# Side-chain substitutions in a minibinder against NsrR

The target was NsrR, a helix-turn-helix transcriptional regulator from Bacillota.

Target sequence: MQLLIQSGDLGPKWFHVALRAIVLMAESKELLKSNVIAETLGEDATFIRKMLAKLAEQDYVQAHSGRYGGYCLNKTPAQITMQDIYKVLGNDNETPYWSVPSTGSERFISMVIAKAEKTFQSVLADYTIQDILENRSQ

Starting binder, 84 residues: GDDDDDDDDDDDFDAALRLEFRFFFAFLIFIALVDLLRKLAKNGGSPDDIKSVLEVLEQAIEHMSPSSRKFFKSFLKEVLKEIQ

This is the structural model for those sequences.
């Protein structure tokens, strides 16, 4: 998992960071503060807080304010697919940053590209956070 | 409005997300179209179709991070050798 995010071109970094954060929260018996999550993952604390806010907005995590506050999962690990997390972070990606050239094959090429994205998400939909927890090295 | 660090950080984080998803989408397009290119070469696809796929593959590389472009340009060259 982490080896795939060492290059930003092999996967969205914050998707992989979000998965790791969710695993930390799933393993914790206590609320985790965002700065503790950030320190554990080696990430910027402000960006971790913004990522957690996106997850909370979609009800995957719960934020508790106050001196003893922090974050926890709002769903069980079995209720959270990897696709769910991918979609939360990709929700603001509104437009393609390029179009297929008008060369006579553009409709077919566009169909292949759409199939690739759908297939990738379909694979993610088959795995839950519980699957990650159960397949860790013992 | 209020002058708040959270507003600036939201813009920065959202920009980082967009860039990362752009890079990843470019990677997905590249992988999918390399597969298509191999199939066209194997099944006698037209030169125009092969050229169109190559043009999109080059666009995908240009949308990748600068550090990744060299690697994927080299990878594409190896694919082109393979299918000749």
């Amino acid at each position: 998992m982490q080896l795939l995010i060492q290059s930003g071109d092999l996967g969205p970094k914050w998707f992989h960071v979000a998965l790791r954060a969710i695993v930390l929260m799933a393993e914790s018996k206590e609320l985790l503060k965002s700065n503790v999550i950030a320190e554990t993952l080696g990430e910027d604390a402000t960006f971790i807080r913004k990522m957690l806010a996106k997850l909370a907005e979609q009800d995957y995590v719960q934020a508790h304010s106050g001196r003893y506050g922090g974050y926890c999962l709002n769903k069980t690990p079995a209720q959270i697919t990897m696709q769910d997390i991918y979609k939360v972070l990709g929700n603001d990606n509104e437009t393609p940053y390029w179009s297929v050239p008008s060369t006579g094959s553009e409709r077919f090429i566009s169909m292949v590209i759409a199939k690739a994205e759908k297939t990738f998400q379909s694979v993610l939909a088959d795995y839950t956070i519980q699957d990650i927890l159960e397949n860790r090295s013992q | 409005g209020d002058d708040d660090d959270d507003d600036d950080d939201d813009d920065d984080f959202d920009a980082a997300l967009r860039l990362e998803f752009r890079f990843f989408f470019a990677f997905l397009i590249f992988i999918a179209l390399v597969d298509l290119l191999r199939k066209l070469a194997k099944n006698g696809g037209s030169p125009d179709d092969i050229k169109s796929v190559l043009e999109v593959l080059e666009q995908a590389i240009e949308h990748m991070s600068p550090s990744s472009r060299k690697f994927f340009k080299s990878f594409l060259k190896e694919v082109l050798k393979e299918i000749q």

The site on the target included a stretch around P12 and W14, a helix bearing F47, K50 and K54, a long loop containing W98 and P101, and a helical face running from F108 to F120. The starting binder met it mainly through helices 1 and 2.

All structures and outcomes here were computed, and none was measured. Each variant was built on the reference, the best design up to that point and initially the starting binder, and was compared with it. Substitutions always refer to the binder and were carried forward only when their variant ranked higher.

## 1. F23R and L28W

Together, F23R and L28W were predicted to be severely damaging. In helix 1, F23 had only grazed target G8 and D9, while L28 had packed against target F120. The variant could not be placed reliably on the target, so its contacts were unknown. Tryptophan may have been too bulky beside F120, or the charged arginine may have disturbed the binder itself.

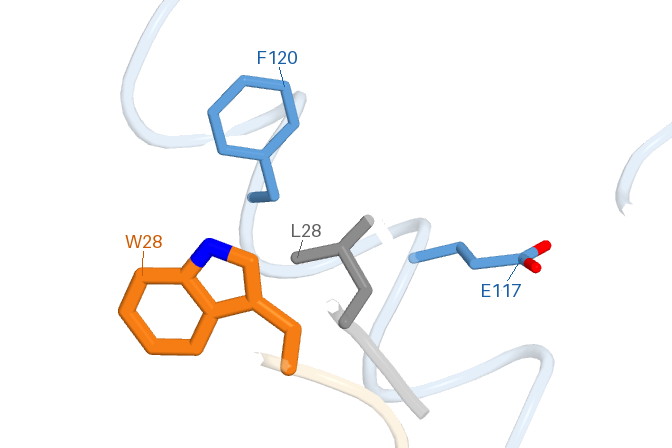
L28W near target E117 and F120, with the old side chain gray, the new one orange and target residues blue. In every panel, a dashed line is a polar contact in that particular model; the text counts only contacts that most of the models share.

## 2. D9S, E20Q, F21T and A32E

The variant carrying D9S, E20Q, F21T and A32E ranked higher and became the reference. All four lay in helix 1. F21 had packed against target P12, Y86, L89 and G90, whereas the smaller T21 hydrogen-bonded to target W14 and touched N93. Q20 kept glutamate's hold on target K13 and W14, but lost the P12 contact and the hydrogen bond to the K13 backbone.

S9 traded packing on target T46 for a hydrogen bond to K50, and E32 reached target A116, which alanine had scarcely touched. Binder L17 also shifted from target K54 to F47 and gained a backbone hydrogen bond to W14. A better polar fit around W14 may have helped, but no substitution was isolated.

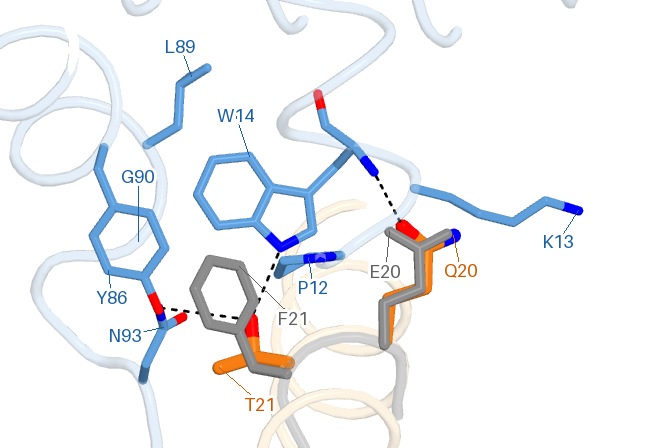
F21T and E20Q with target P12, K13, W14, Y86, L89, G90 and N93.

## 3. D10Q, Q20H and V56I

A large predicted loss followed D10Q, Q20H and V56I, and the complex became too uncertain to interpret. Neutral glutamine could not reproduce the salt bridge from binder D10 to target K50. Histidine, shorter and stiffer than glutamine, may have missed the target W14 backbone. In helix 2, isoleucine added bulk where V56 had rested on target W98 and V100.

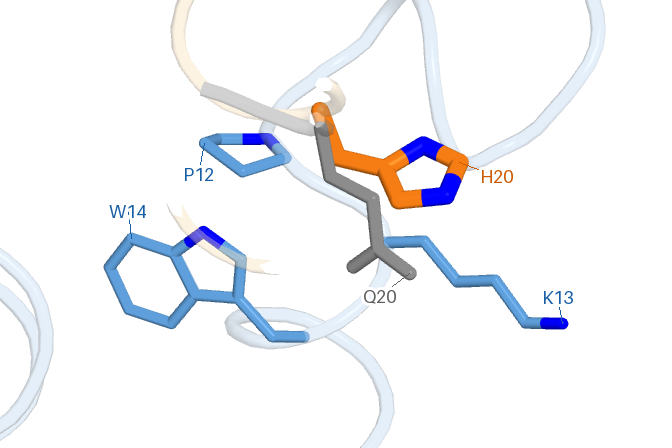
Q20H beside target P12, K13 and W14.

## 4. F13L, R22G, A26F and S52E

With F13L, R22G, A26F and S52E, the design ranked far lower and had no dependable docking position. Binder F13 had lain against target F47, K50, M51 and K54, a surface that leucine might cover less fully. Glycine at the peripheral position 22 could have weakened helix 1. The other substitutions enlarged side chains facing the long target loop, where A26 had brushed P96 and W98, and S52 had hydrogen-bonded to T103.

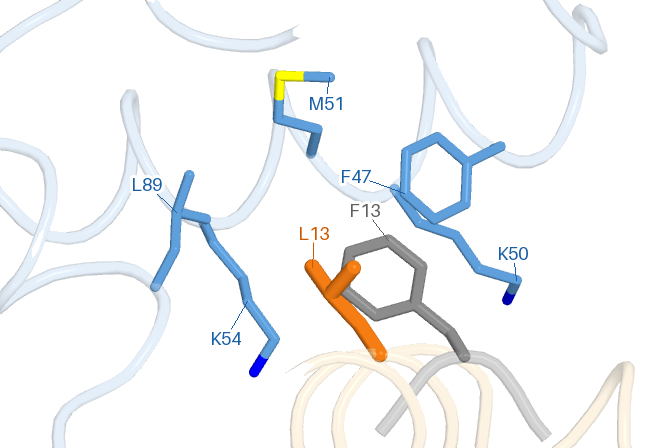
F13L, laid onto the reference pose, with target F47, K50, M51, K54 and L89.

## 5. D7S and E55V

D7S and E55V were predicted to be advantageous, and both entered the reference. Position 7, in a binder loop, had no stable target contact before or after. Position 55 in helix 2 packed on target P101 as either glutamate or valine. The contacts therefore did not explain the gain, although nonpolar valine is a reasonable partner for a proline ring, and both substitutions removed negative charge from an acidic binder.

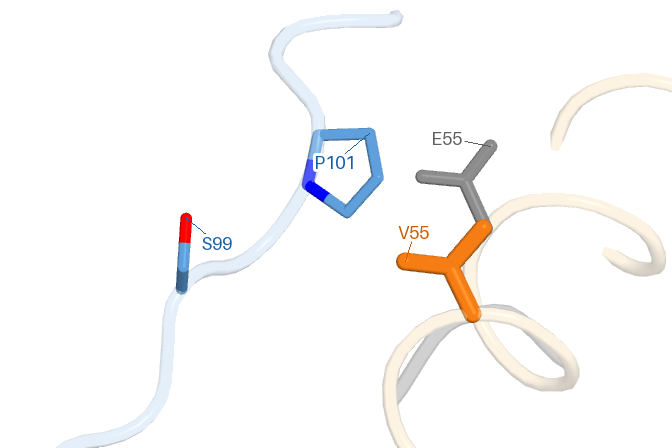
E55V next to target S99 and P101.

## 6. D8L, S52A and H63K

The combination of D8L, S52A and H63K gave a predicted gain and became the reference. In helix 2, K63 preserved histidine's packing on target P96 and W98 and added a hydrogen bond to the Y97 backbone. Lysine can lay its hydrocarbon stem along rings while offering its amine to a carbonyl, which may have suited this loop.

A52 stayed on target P101 but gave up serine's hydrogen bond to T103, so that bond appeared dispensable. Position 8 remained without a lasting contact. Elsewhere, binder D14 formed a salt bridge with target K54, while binder R18 and D48 met target E94 and T103, respectively.

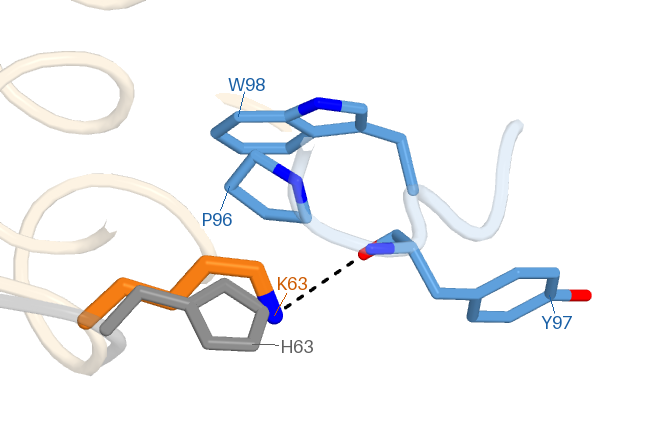
H63K alongside target P96, Y97 and W98.

## 7. I29N, V55Q, A60R and K63L

I29N, V55Q, A60R and K63L ranked far below the reference, with no credible bound arrangement. Binder I29 had packed between target W98 and I113, A60 on W98, and V55 on P101. All three became polar or charged, probably a poor match for these nonpolar surfaces. Leucine at 63 also lacked a side-chain donor for the target Y97 backbone.

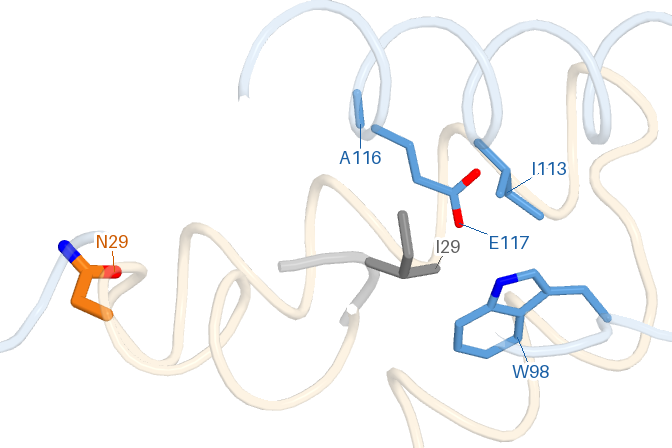
I29N, superimposed on the reference pose, among target W98, I113, A116 and E117.

## 8. D14A, F24L and L33A

The predicted loss from D14A, F24L and L33A was large, and the binder's placement was unresolved. Each trimmed a contacting side chain in helix 1. D14 had paired with target K54, F24 had spanned target L10, G11, P12 and F120, and L33 had packed on target I113. Lost charge pairing and reduced nonpolar coverage were both plausible causes.

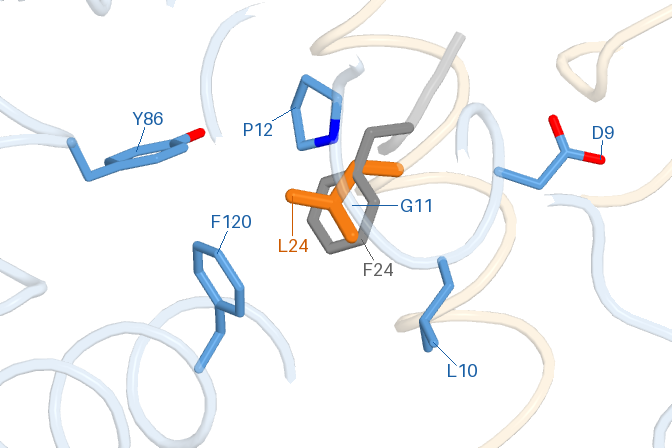
F24L with target D9, L10, G11, P12, Y86 and F120.

## 9. F25L and L28I

Pairing F25L with L28I was predicted to be damaging. In helix 1, F25 had reached from target T95 and P96 across to E117 and F120, but L25 retained only P96. I28 packed on target A116, which leucine had touched lightly. The result suggested that the phenyl ring linked the target's loop and helix better than leucine could, although I28 may have contributed.

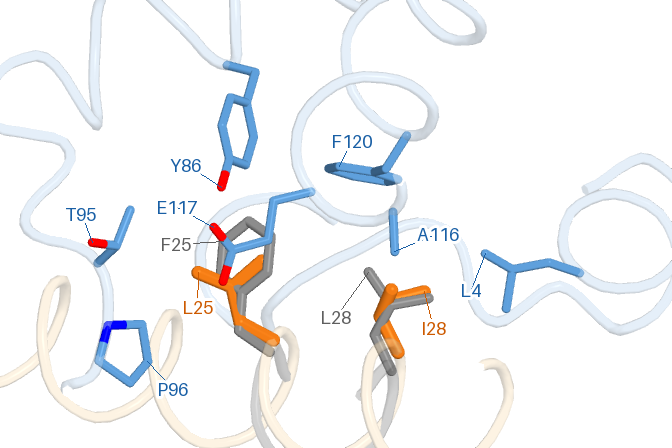
F25L and L28I amid target L4, Y86, T95, P96, A116, E117 and F120.

## 10. Q20E, F25L, F27I and L40M

The design with Q20E, F25L, F27I and L40M ranked lower. E20 made the same contacts as glutamine with target K13 and W14. Binder position 27 stayed marginal, and position 40 had no consistent partner. The clearest change was at L25, which touched target P96 and E117 but again lost T95 and F120, strengthening the case for phenylalanine without proving it.

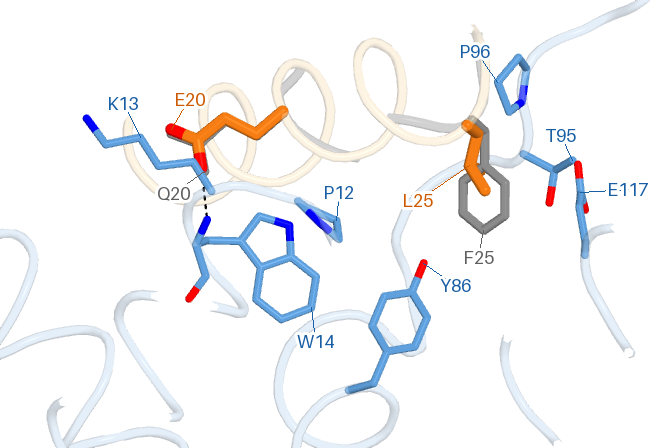
F25L and Q20E with target P12, K13, W14, Y86, T95, P96 and E117.

## 11. A16E, F25Q, E32A and K63N

A16E, F25Q, E32A and K63N produced a large predicted loss. Q25 only skimmed target Y86 and E117, giving up the ring's broad packing. The shorter N63 kept target W98 but lost P96 and the hydrogen bond to Y97. A32 drew back from target A116, while position 16 stayed at the edge of target F47. The interface had thinned in several places, which probably added up.

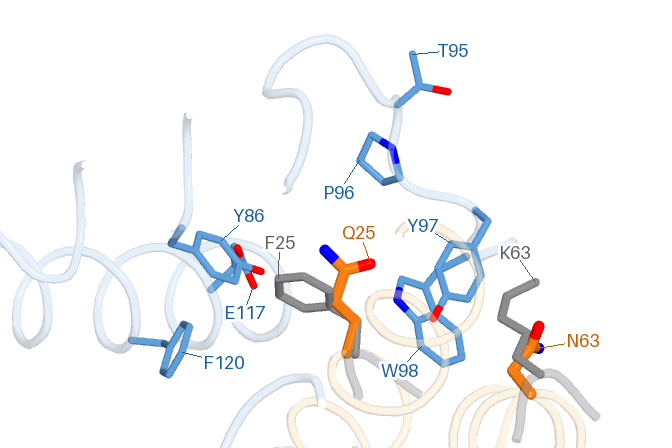
F25Q and K63N near target Y86, T95, P96, Y97, W98, E117 and F120.

## 12. D10E, A26G and L28V

Introducing D10E, A26G and L28V led to a predicted loss. The longer E10 moved its salt bridge from target K50 to K54, so conserving charge did not conserve the partner. G26 and V28 made only glancing contacts with target W98 and A116, respectively, and binder L33 lost target I113. Glycine and valine also favor helices less than the residues they replaced, which may have loosened helix 1.

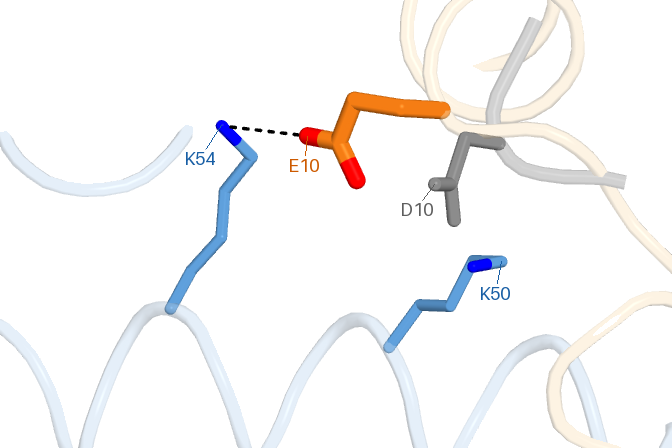
D10E with target K50 and K54.

## 13. R18K and L33K

R18K with L33K was predicted to be very damaging and yielded no trustworthy complex. The first kept a positive charge where binder R18 had lain against target E94. The second introduced a charge where binder L33 had packed on target I113. Burying lysine against a hydrocarbon is costly, making L33K the likelier cause, though it was not tested alone.

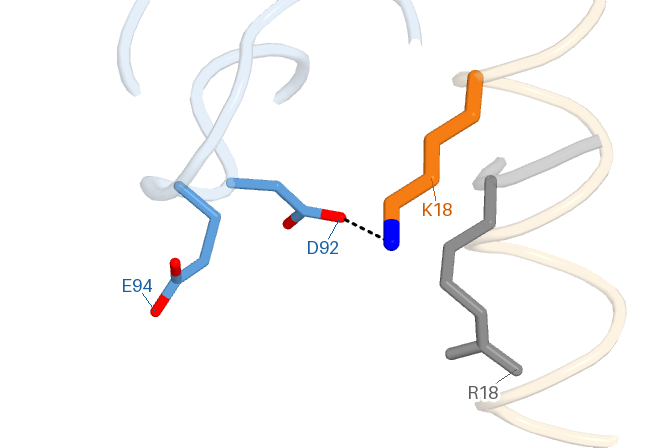
R18K beside target D92 and E94.

## 14. F13Y, F24V and L33N

The F13Y, F24V and L33N variant ranked much lower, and its position on the target was uncertain. Tyrosine added a hydroxyl to the ring that had faced target F47 and M51. Valine was probably too short to stretch from target P12 to F120, and asparagine offered a polar amide to target I113. Any of these could have disrupted helix 1's packing.

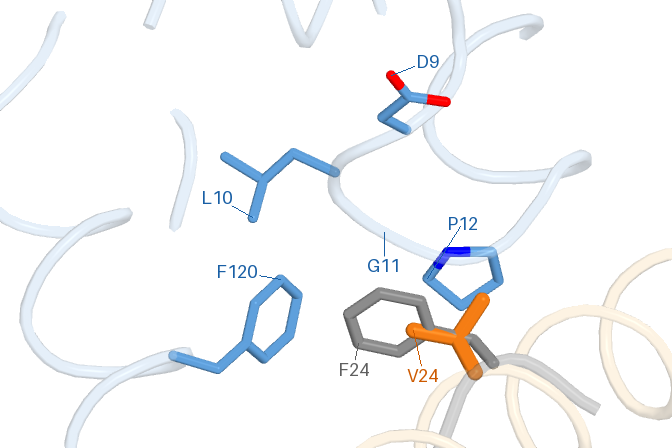
F24V, placed on the reference pose, with target D9, L10, G11, P12 and F120.

## 15. L28M and D49L

L28M and D49L together ranked lower. M28 packed on target A116, E117 and F120, which leucine had only brushed. In helix 2, L49 packed on target S105, F108 and I109, but gave up aspartate's hydrogen bonds to T103 and S105. Binder L33 and D48 also lost target I113 and T103, respectively. The added packing, and a new salt bridge from binder D6 to target R49, apparently did not compensate.

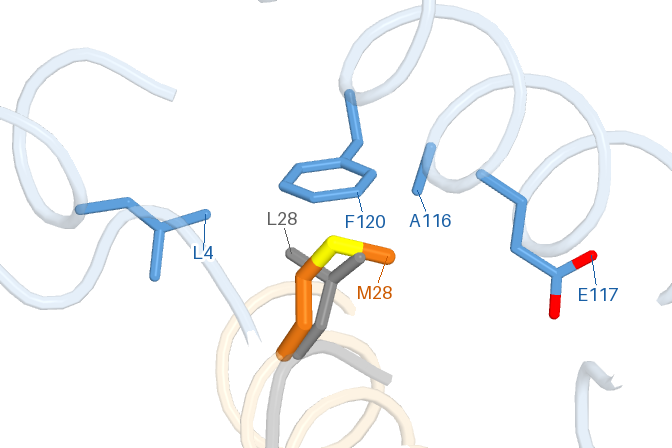
L28M near target L4, A116, E117 and F120.

## 16. S9Y, A26P, F27Y and D48S

The set S9Y, A26P, F27Y and D48S was predicted to be strongly damaging. Contacts explained little: position 9 still grazed target K50, position 26 still grazed W98, and position 48 still packed on T103, while Y27 lost only a faint contact with target D9. Proline lacks the backbone NH needed within a helix, so A26P may have distorted helix 1.

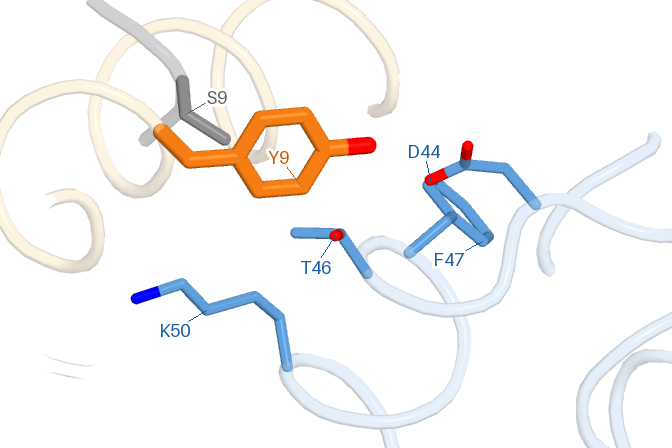
S9Y with target D44, T46, F47 and K50.

## 17. Q20E, A26G, I29A and D48A

A steep predicted loss accompanied Q20E, A26G, I29A and D48A, leaving no reliable model of the complex. E20 had preserved its contacts in variant 10, so suspicion fell more on I29A, which removed most of the side chain between target W98 and I113. G26 may also have destabilized helix 1, and A48 shortened the residue that had touched target T103.

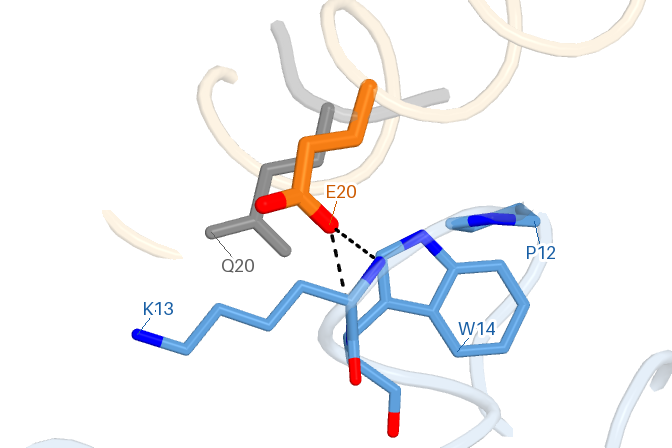
Q20E next to target P12, K13 and W14.

## 18. F24Q, I29N and D49S

F24Q, I29N and D49S sent the design far lower in rank, without a convincing binding position. The first two put polar amides where binder F24 had packed on target P12 and F120, and I29 on target W98 and I113. Serine at 49 might also have failed to reach both target T103 and S105. Weaker nonpolar packing was a likely contributor.

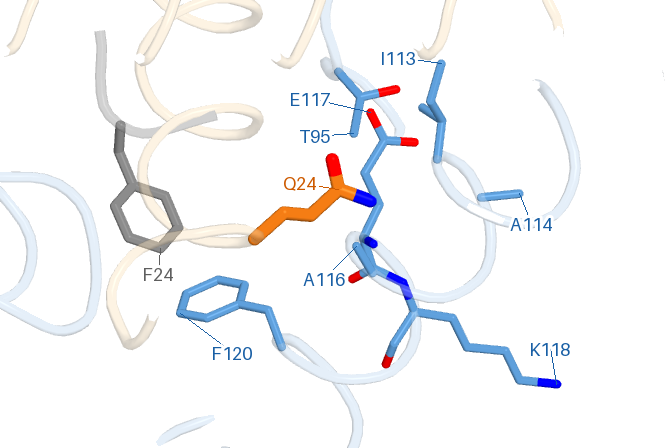
F24Q, overlaid on the reference pose, with target T95, I113, A114, A116, E117, K118 and F120.

## 19. T21Q, A52I and Q59S

For T21Q, A52I and Q59S, the prediction was a large loss and an ill-defined complex. Glutamine may have misplaced the hydrogen bond that binder T21 had made to target W14, although size alone was an unlikely problem at a position that once held phenylalanine. Isoleucine could have crowded target P101. Serine was probably too short to replace binder Q59, which had packed on target W98 and S99 and hydrogen-bonded to the S99 backbone.

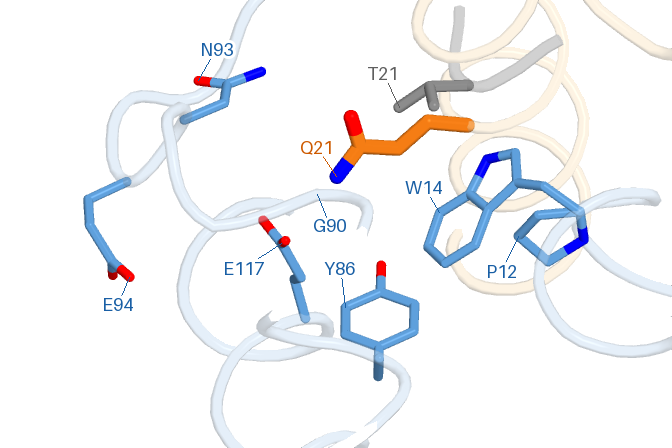
T21Q among target P12, W14, Y86, G90, N93, E94 and E117.

## The best design

Variant 6 was the best overall, ranking far higher than the start with a confidently predicted interface. It carried D7S, D8L, D9S, E20Q, F21T, A32E, S52A, E55V and H63K.

Final sequence: GDDDDDSLSDDDFDAALRLQTRFFFAFLIFIELVDLLRKLAKNGGSPDDIKAVLVVLEQAIEKMSPSSRKFFKSFLKEVLKEIQ

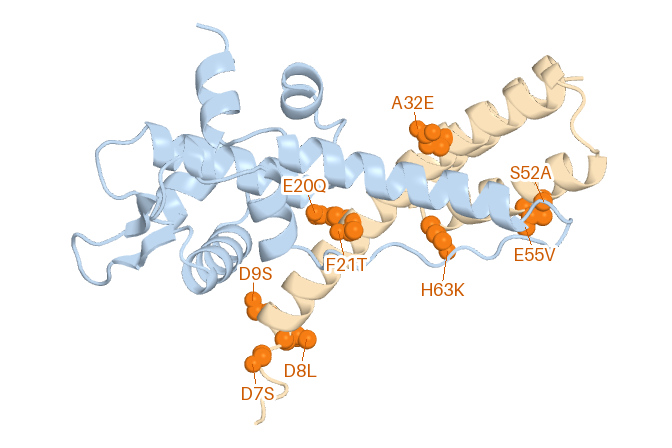
The final complex, with the target pale blue, the binder pale orange and side chains that differ from the start as orange spheres.

## What the predictions favored on NsrR

Because substitutions came in groups, each preference was an inference. The predictions favored a nonpolar face on binder helix 1: F13 against target F47 and M51, F24 across P12 and F120, F25 between P96 and F120, and I29 and L33 on I113. Every variant that made these smaller or more polar ranked lower.

In helix 2, the favored pattern was compact nonpolar side chains, A52, V55, V56 and A60, along target W98 to P101. The longer binder residues Q59 and K63 supplied hydrogen bonds to that loop's backbone.

Other polar residues had specific partners. Binder D10 and D14 paired with target K50 and K54, binder Q20 and T21 hydrogen-bonded to target W14, and binder D49 to target T103 and S105. The predictions argued against trading these bonds for bulk, placing charge against target I113, or putting glycine or proline in the middle of helix 1.